Shaping a minibinder against Caulobacter ParE

The target is ParE, a plasmid stabilization system protein from an unclassified Caulobacter: MTTKPQTYTVTVSALALHQLKEACAYIHAQGAPLAAQRMAARFDAAIETLERHPERGRRVAHGVHELLIVQPYLIRYRIRANVVEVVRIRHAAQRPT

The starting binder has 83 residues: SKKSAEEYIKEMQNVAETFRKHKDKMSKAELKAMKRLYKSLLKKARSEIKEVVDDPKEQKEMLDQLFEQALIVLLEMLEEIYR

Predicted complex (target, then binder):
Amino acid sequence: MTTKPQTYTVTVSALALHQLKEACAYIHAQGAPLAAQRMAARFDAAIETLERHPERGRRVAHGVHELLIVQPYLIRYRIRANVVEVVRIRHAAQRPT
Amino acid sequence: SKKSAEEYIKEMQNVAETFRKHKDKMSKAELKAMKRLYKSLLKKARSEIKEVVDDPKEQKEMLDQLFEQALIVLLEMLEEIYR
């Protein structure tokens, strides 16, 4: 046991990767290459958060959490032991204004 | 003195080329380190363009091109690391 936080192994489903690519392609097609790159970068930062602190996301079911990457997009993930599985990207049904 | 935007962009191209040629033989840790280097170079290139390029139209065009290329590479890296 170390004095440092536990590090989790993060995997990303094929669905979540596809949805990331689709979201980035959509944003880019709207003429916003900065925002598209930022979406991918925020996804990457969220993964780094999950490697250290997967509990930061809002719990939505037993072992299932959601974490905002960039409004209105969230990642939904499952925590099992030292593994975090990113299941999909979800568009928030109730978006903050 | 510090590097120009063009020099940072060349380094980014070299990183992307190395990634594409060698990704099948790289560990996840090596891929993550390469991704972090690429992102660091991107931030520096962006900063130099914003500081040095005075014409707003030229600056926007250069930043848009930079981010379009960076998006492609970052998505490729994320897929390779986490698939």

The site on ParE is mostly helical, with a short strand from Thr9 to Val12 alongside. It offers nonpolar side chains such as Leu20, Cys24, Ala40 and Ile47, and an acidic patch formed by Asp44, Glu48 and Glu51. The binder meets it with its second and third helices. Every structure and every effect on binding we discuss is a computed prediction, with no measurement behind it. Each mutant is built on the best design so far, which we call the reference.

We begin with K32S, and the modelled interface deteriorates sharply. Lys32, on the binder's second helix, forms a salt bridge with the target's Glu51. Serine is short and uncharged, and finds no lasting partner. The bridge from binder Lys35 to target Glu48 goes too, so the loss of charge pairing is the likely cause.

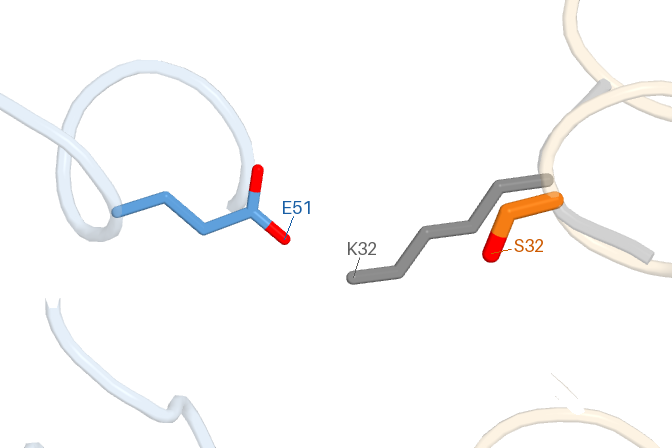
K32S near target Glu51, with the old side chain in gray, the new one in orange and target residues in blue. These views use one predicted model apiece and draw its polar contacts as dashes; a bond that most other predictions lack is treated as absent in the text.

E68Q, on the third helix, leaves the prediction about where it was. The binder's glutamate rests against target His28, and glutamine does the same. The negative charge seems to add little here.

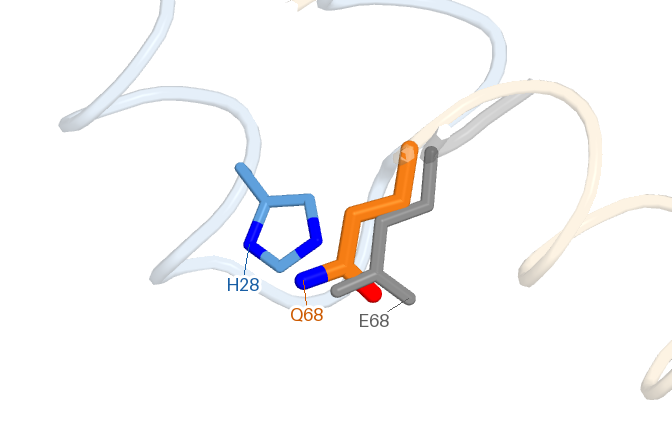
E68Q beside target His28.

L74I is expected to hurt. Binder Leu74 lies against the target's Ala40 and Ala41, whereas isoleucine only grazes Gln37 and Ala40. Binder Leu71 also loses Gln37, and the Lys35 bridge to target Glu48 opens. Isoleucine branches closer to the backbone, which probably makes it a poorer fit against these small alanines.

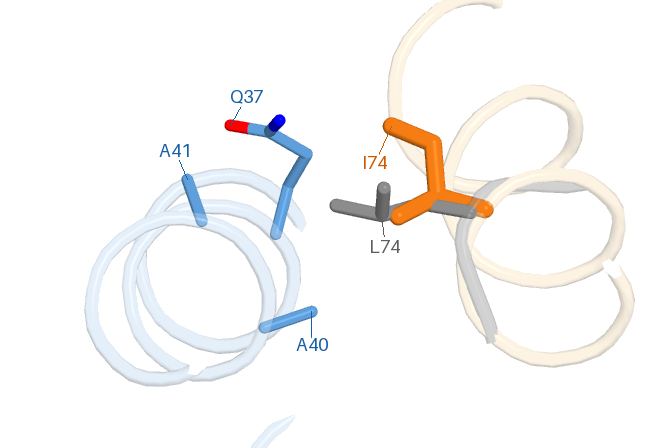
L74I with target Gln37, Ala40 and Ala41.

With K32E, the modelled interface deteriorates badly. The bridge to target Glu51 is gone, and the new glutamate sits close to the like charge of target Asp44. Binder Lys35 again lets go of Glu48. Repulsion may contribute, but neutral serine was also very costly, so the common explanation is the missing lysine.

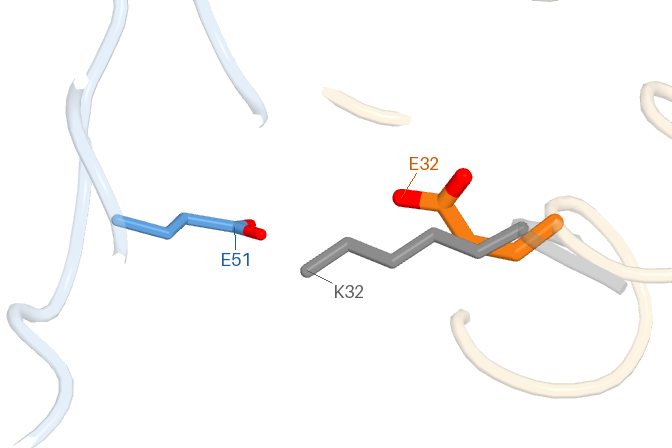
K32E near target Glu51.

K28R is expected to help. Lys28, on the binder's second helix, has no consistent contact, but arginine makes a hydrogen bond to the backbone of target Val10. Its longer reach and broad guanidinium group plausibly suit the exposed backbone of a strand. The bridge from binder Lys35 to target Glu48 disappears here as well, so that particular pair appears dispensable. We carry Arg28 into the reference.

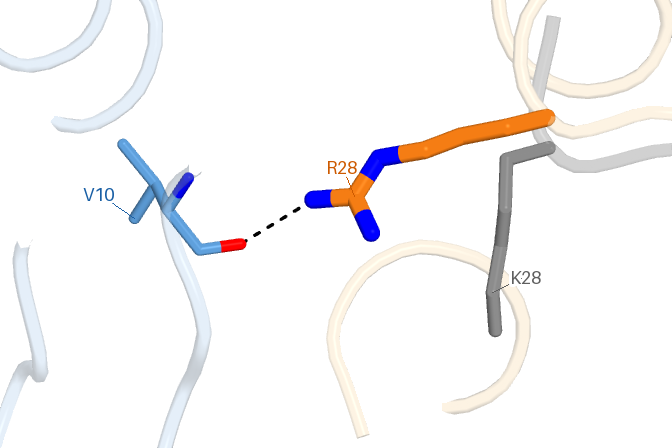
K28R beside target Val10.

At the same position we try R28V, and the modelled interface deteriorates. Valine has no side-chain donor for target Val10. Elsewhere, binder Tyr82 loses its backbone hydrogen bond to target Val12, and Phe67 slips off target Pro33. A new hydrogen bond from binder Glu68 to target His28 does not compensate. Arginine may therefore help to hold the binder against the strand.

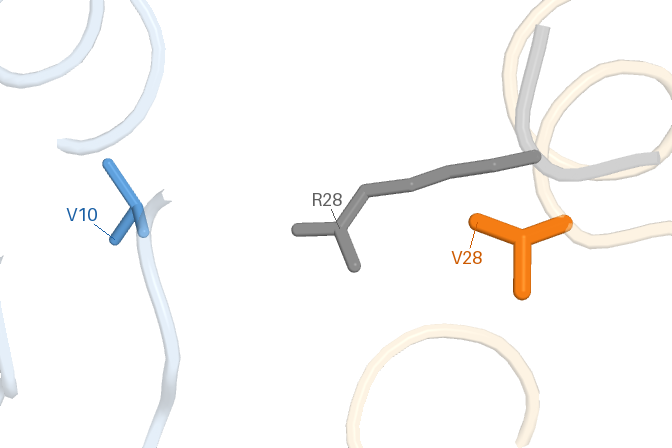
R28V beside target Val10.

The next mutant combines K32H, D64M, L75W and Y82W, and it is expected to hurt a great deal. In the reference, these binder positions respectively bridge to Glu51, touch Pro33, cover Leu20 and Cys24, and engage Val12 and Ile47. The mutant cannot be placed reliably, so its contacts are unknown. Losing Lys32 fits what we have seen, and the tryptophans may crowd the surface, but we cannot separate the edits.

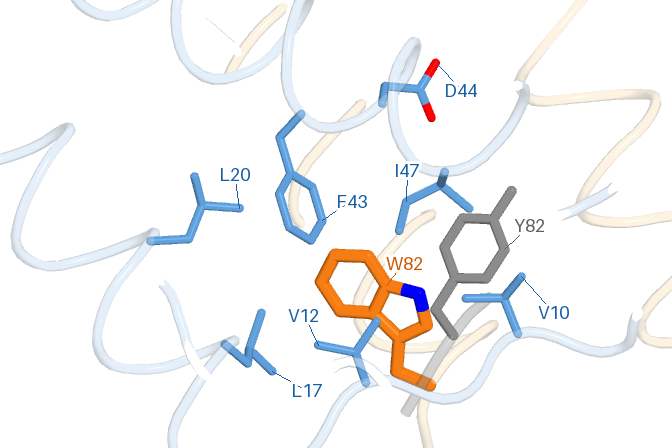
Y82W among target Val10, Val12, Leu17, Leu20, Phe43, Asp44 and Ile47.

Now take K35L, D64Q, L74Y and L75Y together: the modelled interface deteriorates severely. The edits remove the binder's Lys35 bridge to target Asp44, alter the residue facing Pro33, and swap two buried-looking leucines at the contact surface for bulky tyrosines. Again the binding geometry is too uncertain to read. Lost charge and excess bulk are both possible explanations.

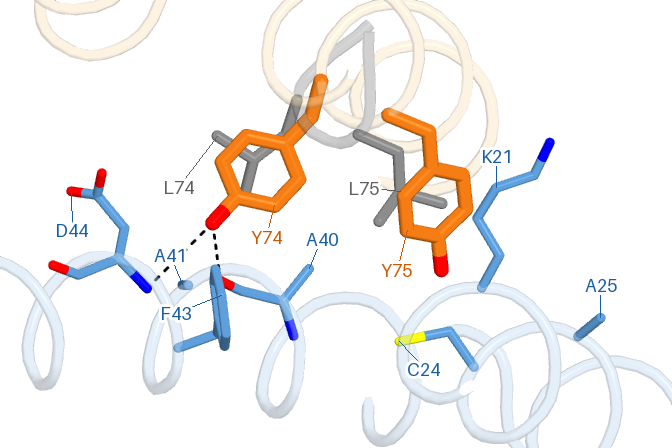
L75Y and L74Y with target Lys21, Cys24, Ala40, Ala41, Phe43 and Asp44.

K35G on its own is expected to hurt badly. Binder Lys35 both leans on target Asp44 and pairs with its charge, and glycine can do neither. Binder Leu74 shifts from Ala40 and Ala41 to Gln37, Leu78 picks up Ala40, and Tyr82 loses its backbone bond to Val12. This suggests that the lysine helps position the whole binder, though glycine may also loosen the helix.

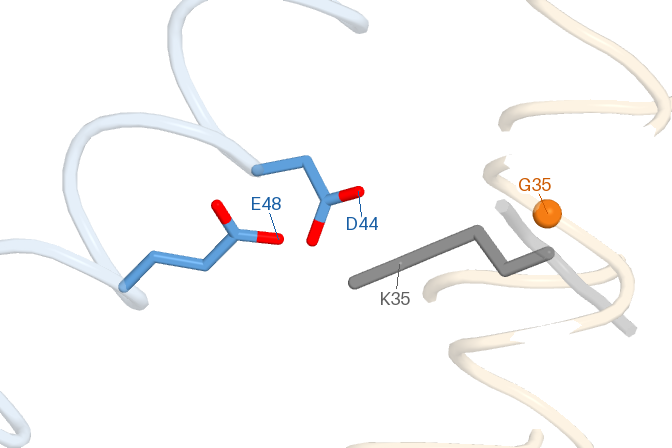
K35G near target Asp44 and Glu48.

With L42F, the modelled interface improves. Leucine at this spot on the binder's second helix sits against target Gln37, and phenylalanine keeps that partner, perhaps covering it more fully with its flat ring. Binder Tyr82 also gains contact with target Val10, although the contacts only partly explain the benefit. Phe42 joins the reference.

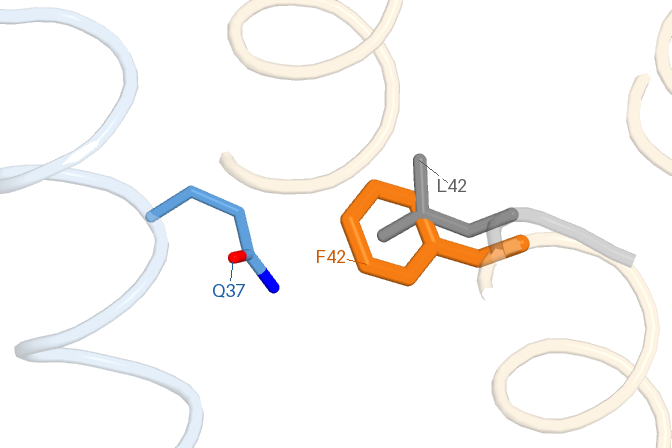
L42F against target Gln37.

For K35H, the modelled interface deteriorates steeply. Histidine still touches target Asp44, but it is shorter and mostly neutral, and makes no salt bridge. Binder Leu71 loses Gln37, and Leu74 loses both target alanines. Set beside glycine, this suggests that touching Asp44 is insufficient and that the charge pair matters.

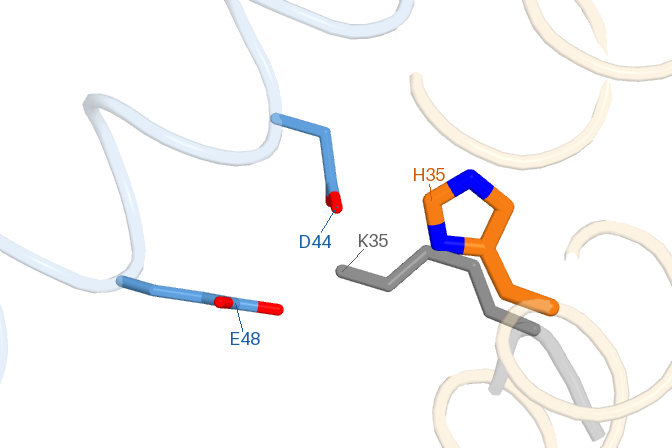
K35H near target Asp44 and Glu48.

We return to E68Q on the updated reference, and it is expected to make little difference. Here the binder's glutamate only brushes target His28, as does the glutamine. Glu68 stays in place.

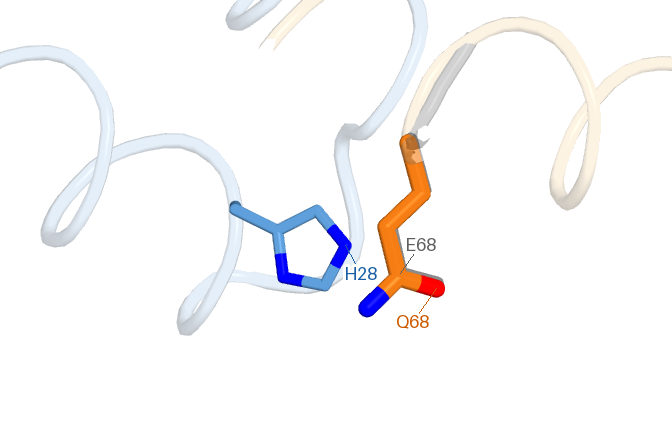
E68Q next to target His28.

Next come E48Q, F67Y, E68K and L71M together, and the modelled interface improves. Binder position 48 has no persistent target contact before or after. Tyr67 keeps the phenylalanine's contacts with target Pro33 and Leu34 and adds Gln37. Lys68 settles against His28, which glutamate only skimmed. Met71 covers Cys24, Ala36 and Gln37 just as leucine did, and binder Leu74 extends to Asp44. Closer packing may be responsible, or a less negative binder facing the acidic patch, but no single edit can take the credit. All of them enter the reference.

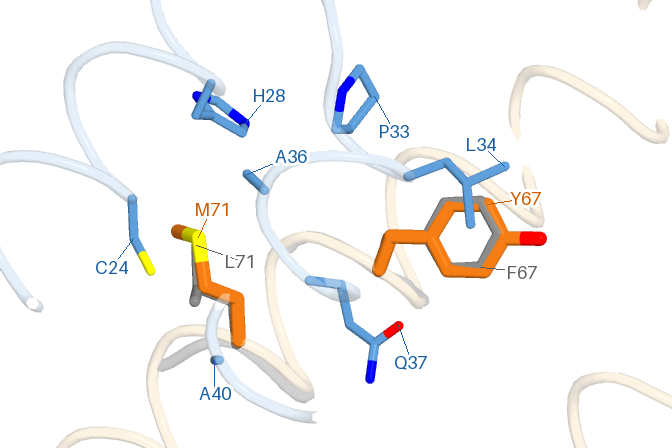
L71M and F67Y with target Cys24, His28, Pro33, Leu34, Ala36, Gln37 and Ala40.

E79N leaves the modelled interface about as good as before. Glu79, on the binder's third helix, touches target Leu17 and forms a salt bridge with Lys21. Asparagine gives up both and simply rests on Lys21. Evidently, salt bridges differ in their predicted value.

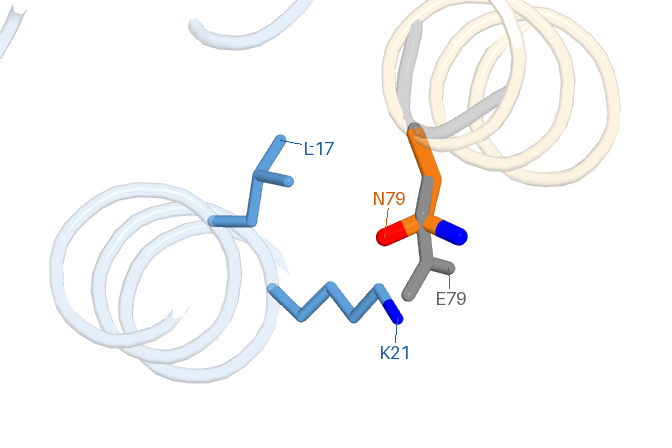
E79N near target Leu17 and Lys21.

Y82S is expected to hurt. Binder Tyr82 now lies against target Val10, Val12 and Ile47, and makes hydrogen bonds to the Val12 backbone and to Glu51. Serine retains only a contact with Val12. The large ring probably fills this nonpolar corner while holding its hydroxyl within reach of the glutamate.

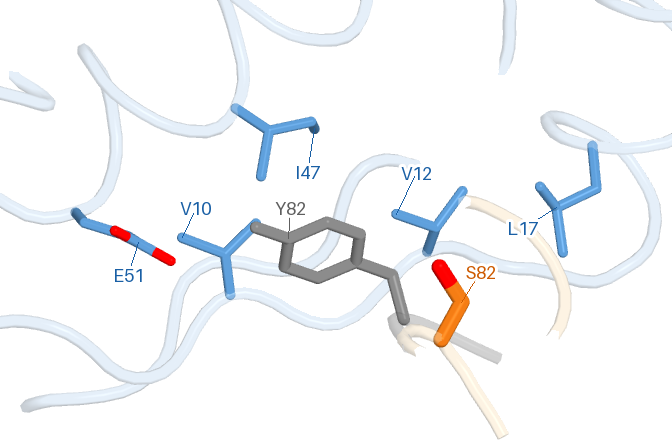
Y82S with target Val10, Val12, Leu17, Ile47 and Glu51.

E79D has no clear predicted effect. The binder's shorter aspartate loses target Leu17, but lies against Lys21 and keeps the salt bridge. Since asparagine fares similarly, neither length nor charge seems decisive here, and we keep glutamate.

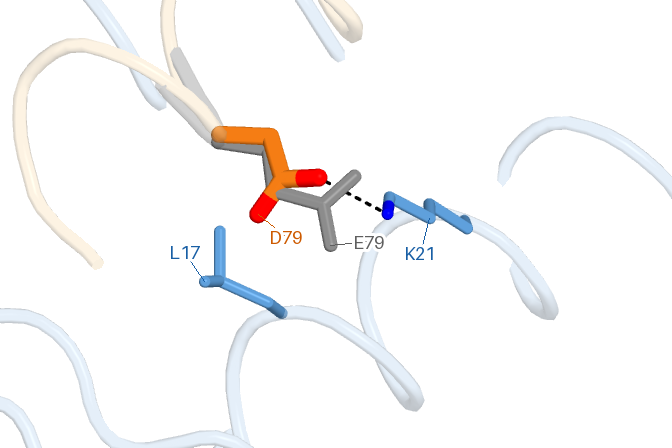
E79D near target Leu17 and Lys21.

With K68L, the modelled interface holds steady. Leucine sits against target His28 much as the binder's lysine does. Together with the glutamine results, this points to a tolerant position, and Lys68 remains.

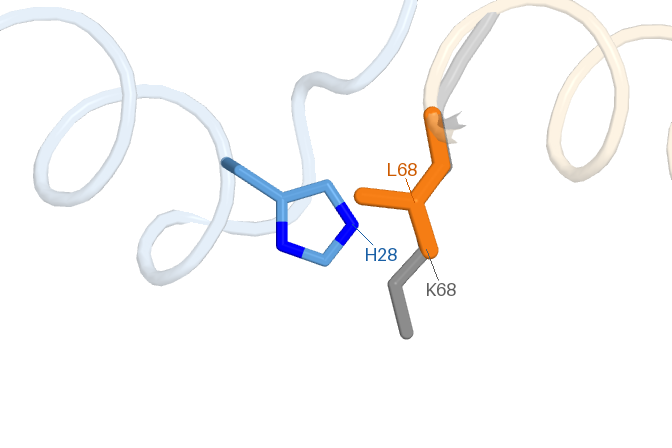
K68L beside target His28.

The best design overall carries K28R, L42F, E48Q, F67Y, E68K and L71M. Its interface is modelled with confidence and is predicted to be far better than the starting one.

Its sequence is: SKKSAEEYIKEMQNVAETFRKHKDKMSRAELKAMKRLYKSLFKKARSQIKEVVDDPKEQKEMLDQLYKQAMIVLLEMLEEIYR

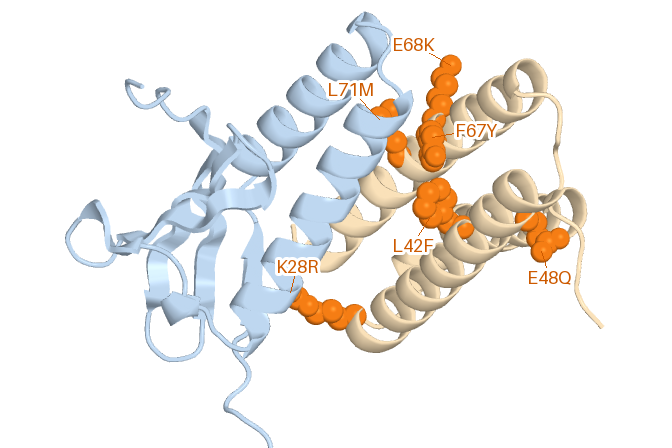
The whole final complex, with the target in pale blue, the binder in pale orange and the side chains that differ from the start as orange spheres.

So what does ParE want from a binder? The predictions favor positive charge facing its acidic patch, above all binder Lys32 for target Glu51 and Lys35 for Asp44. Binder Lys39 also pairs with that patch, though it is never varied. At the target's strand, they favor Arg28 reaching the Val10 backbone and Tyr82 filling the corner by Val12 and Ile47.

Along the target's helices, they favor leucine at binder position 74 over Ala40 and Ala41, and phenylalanine at 42 against Gln37. Binder Leu75 and Leu78 complete this surface, with Tyr67 and Met71 supported only as part of a group. Binder positions 68 and 79 accept the substitutions we try. The predictions argue against giving up Lys32 or Lys35, shrinking Arg28 or Tyr82, and putting isoleucine at 74. Large aromatics at 74 and 75 also deserve caution, although we see them only alongside other edits.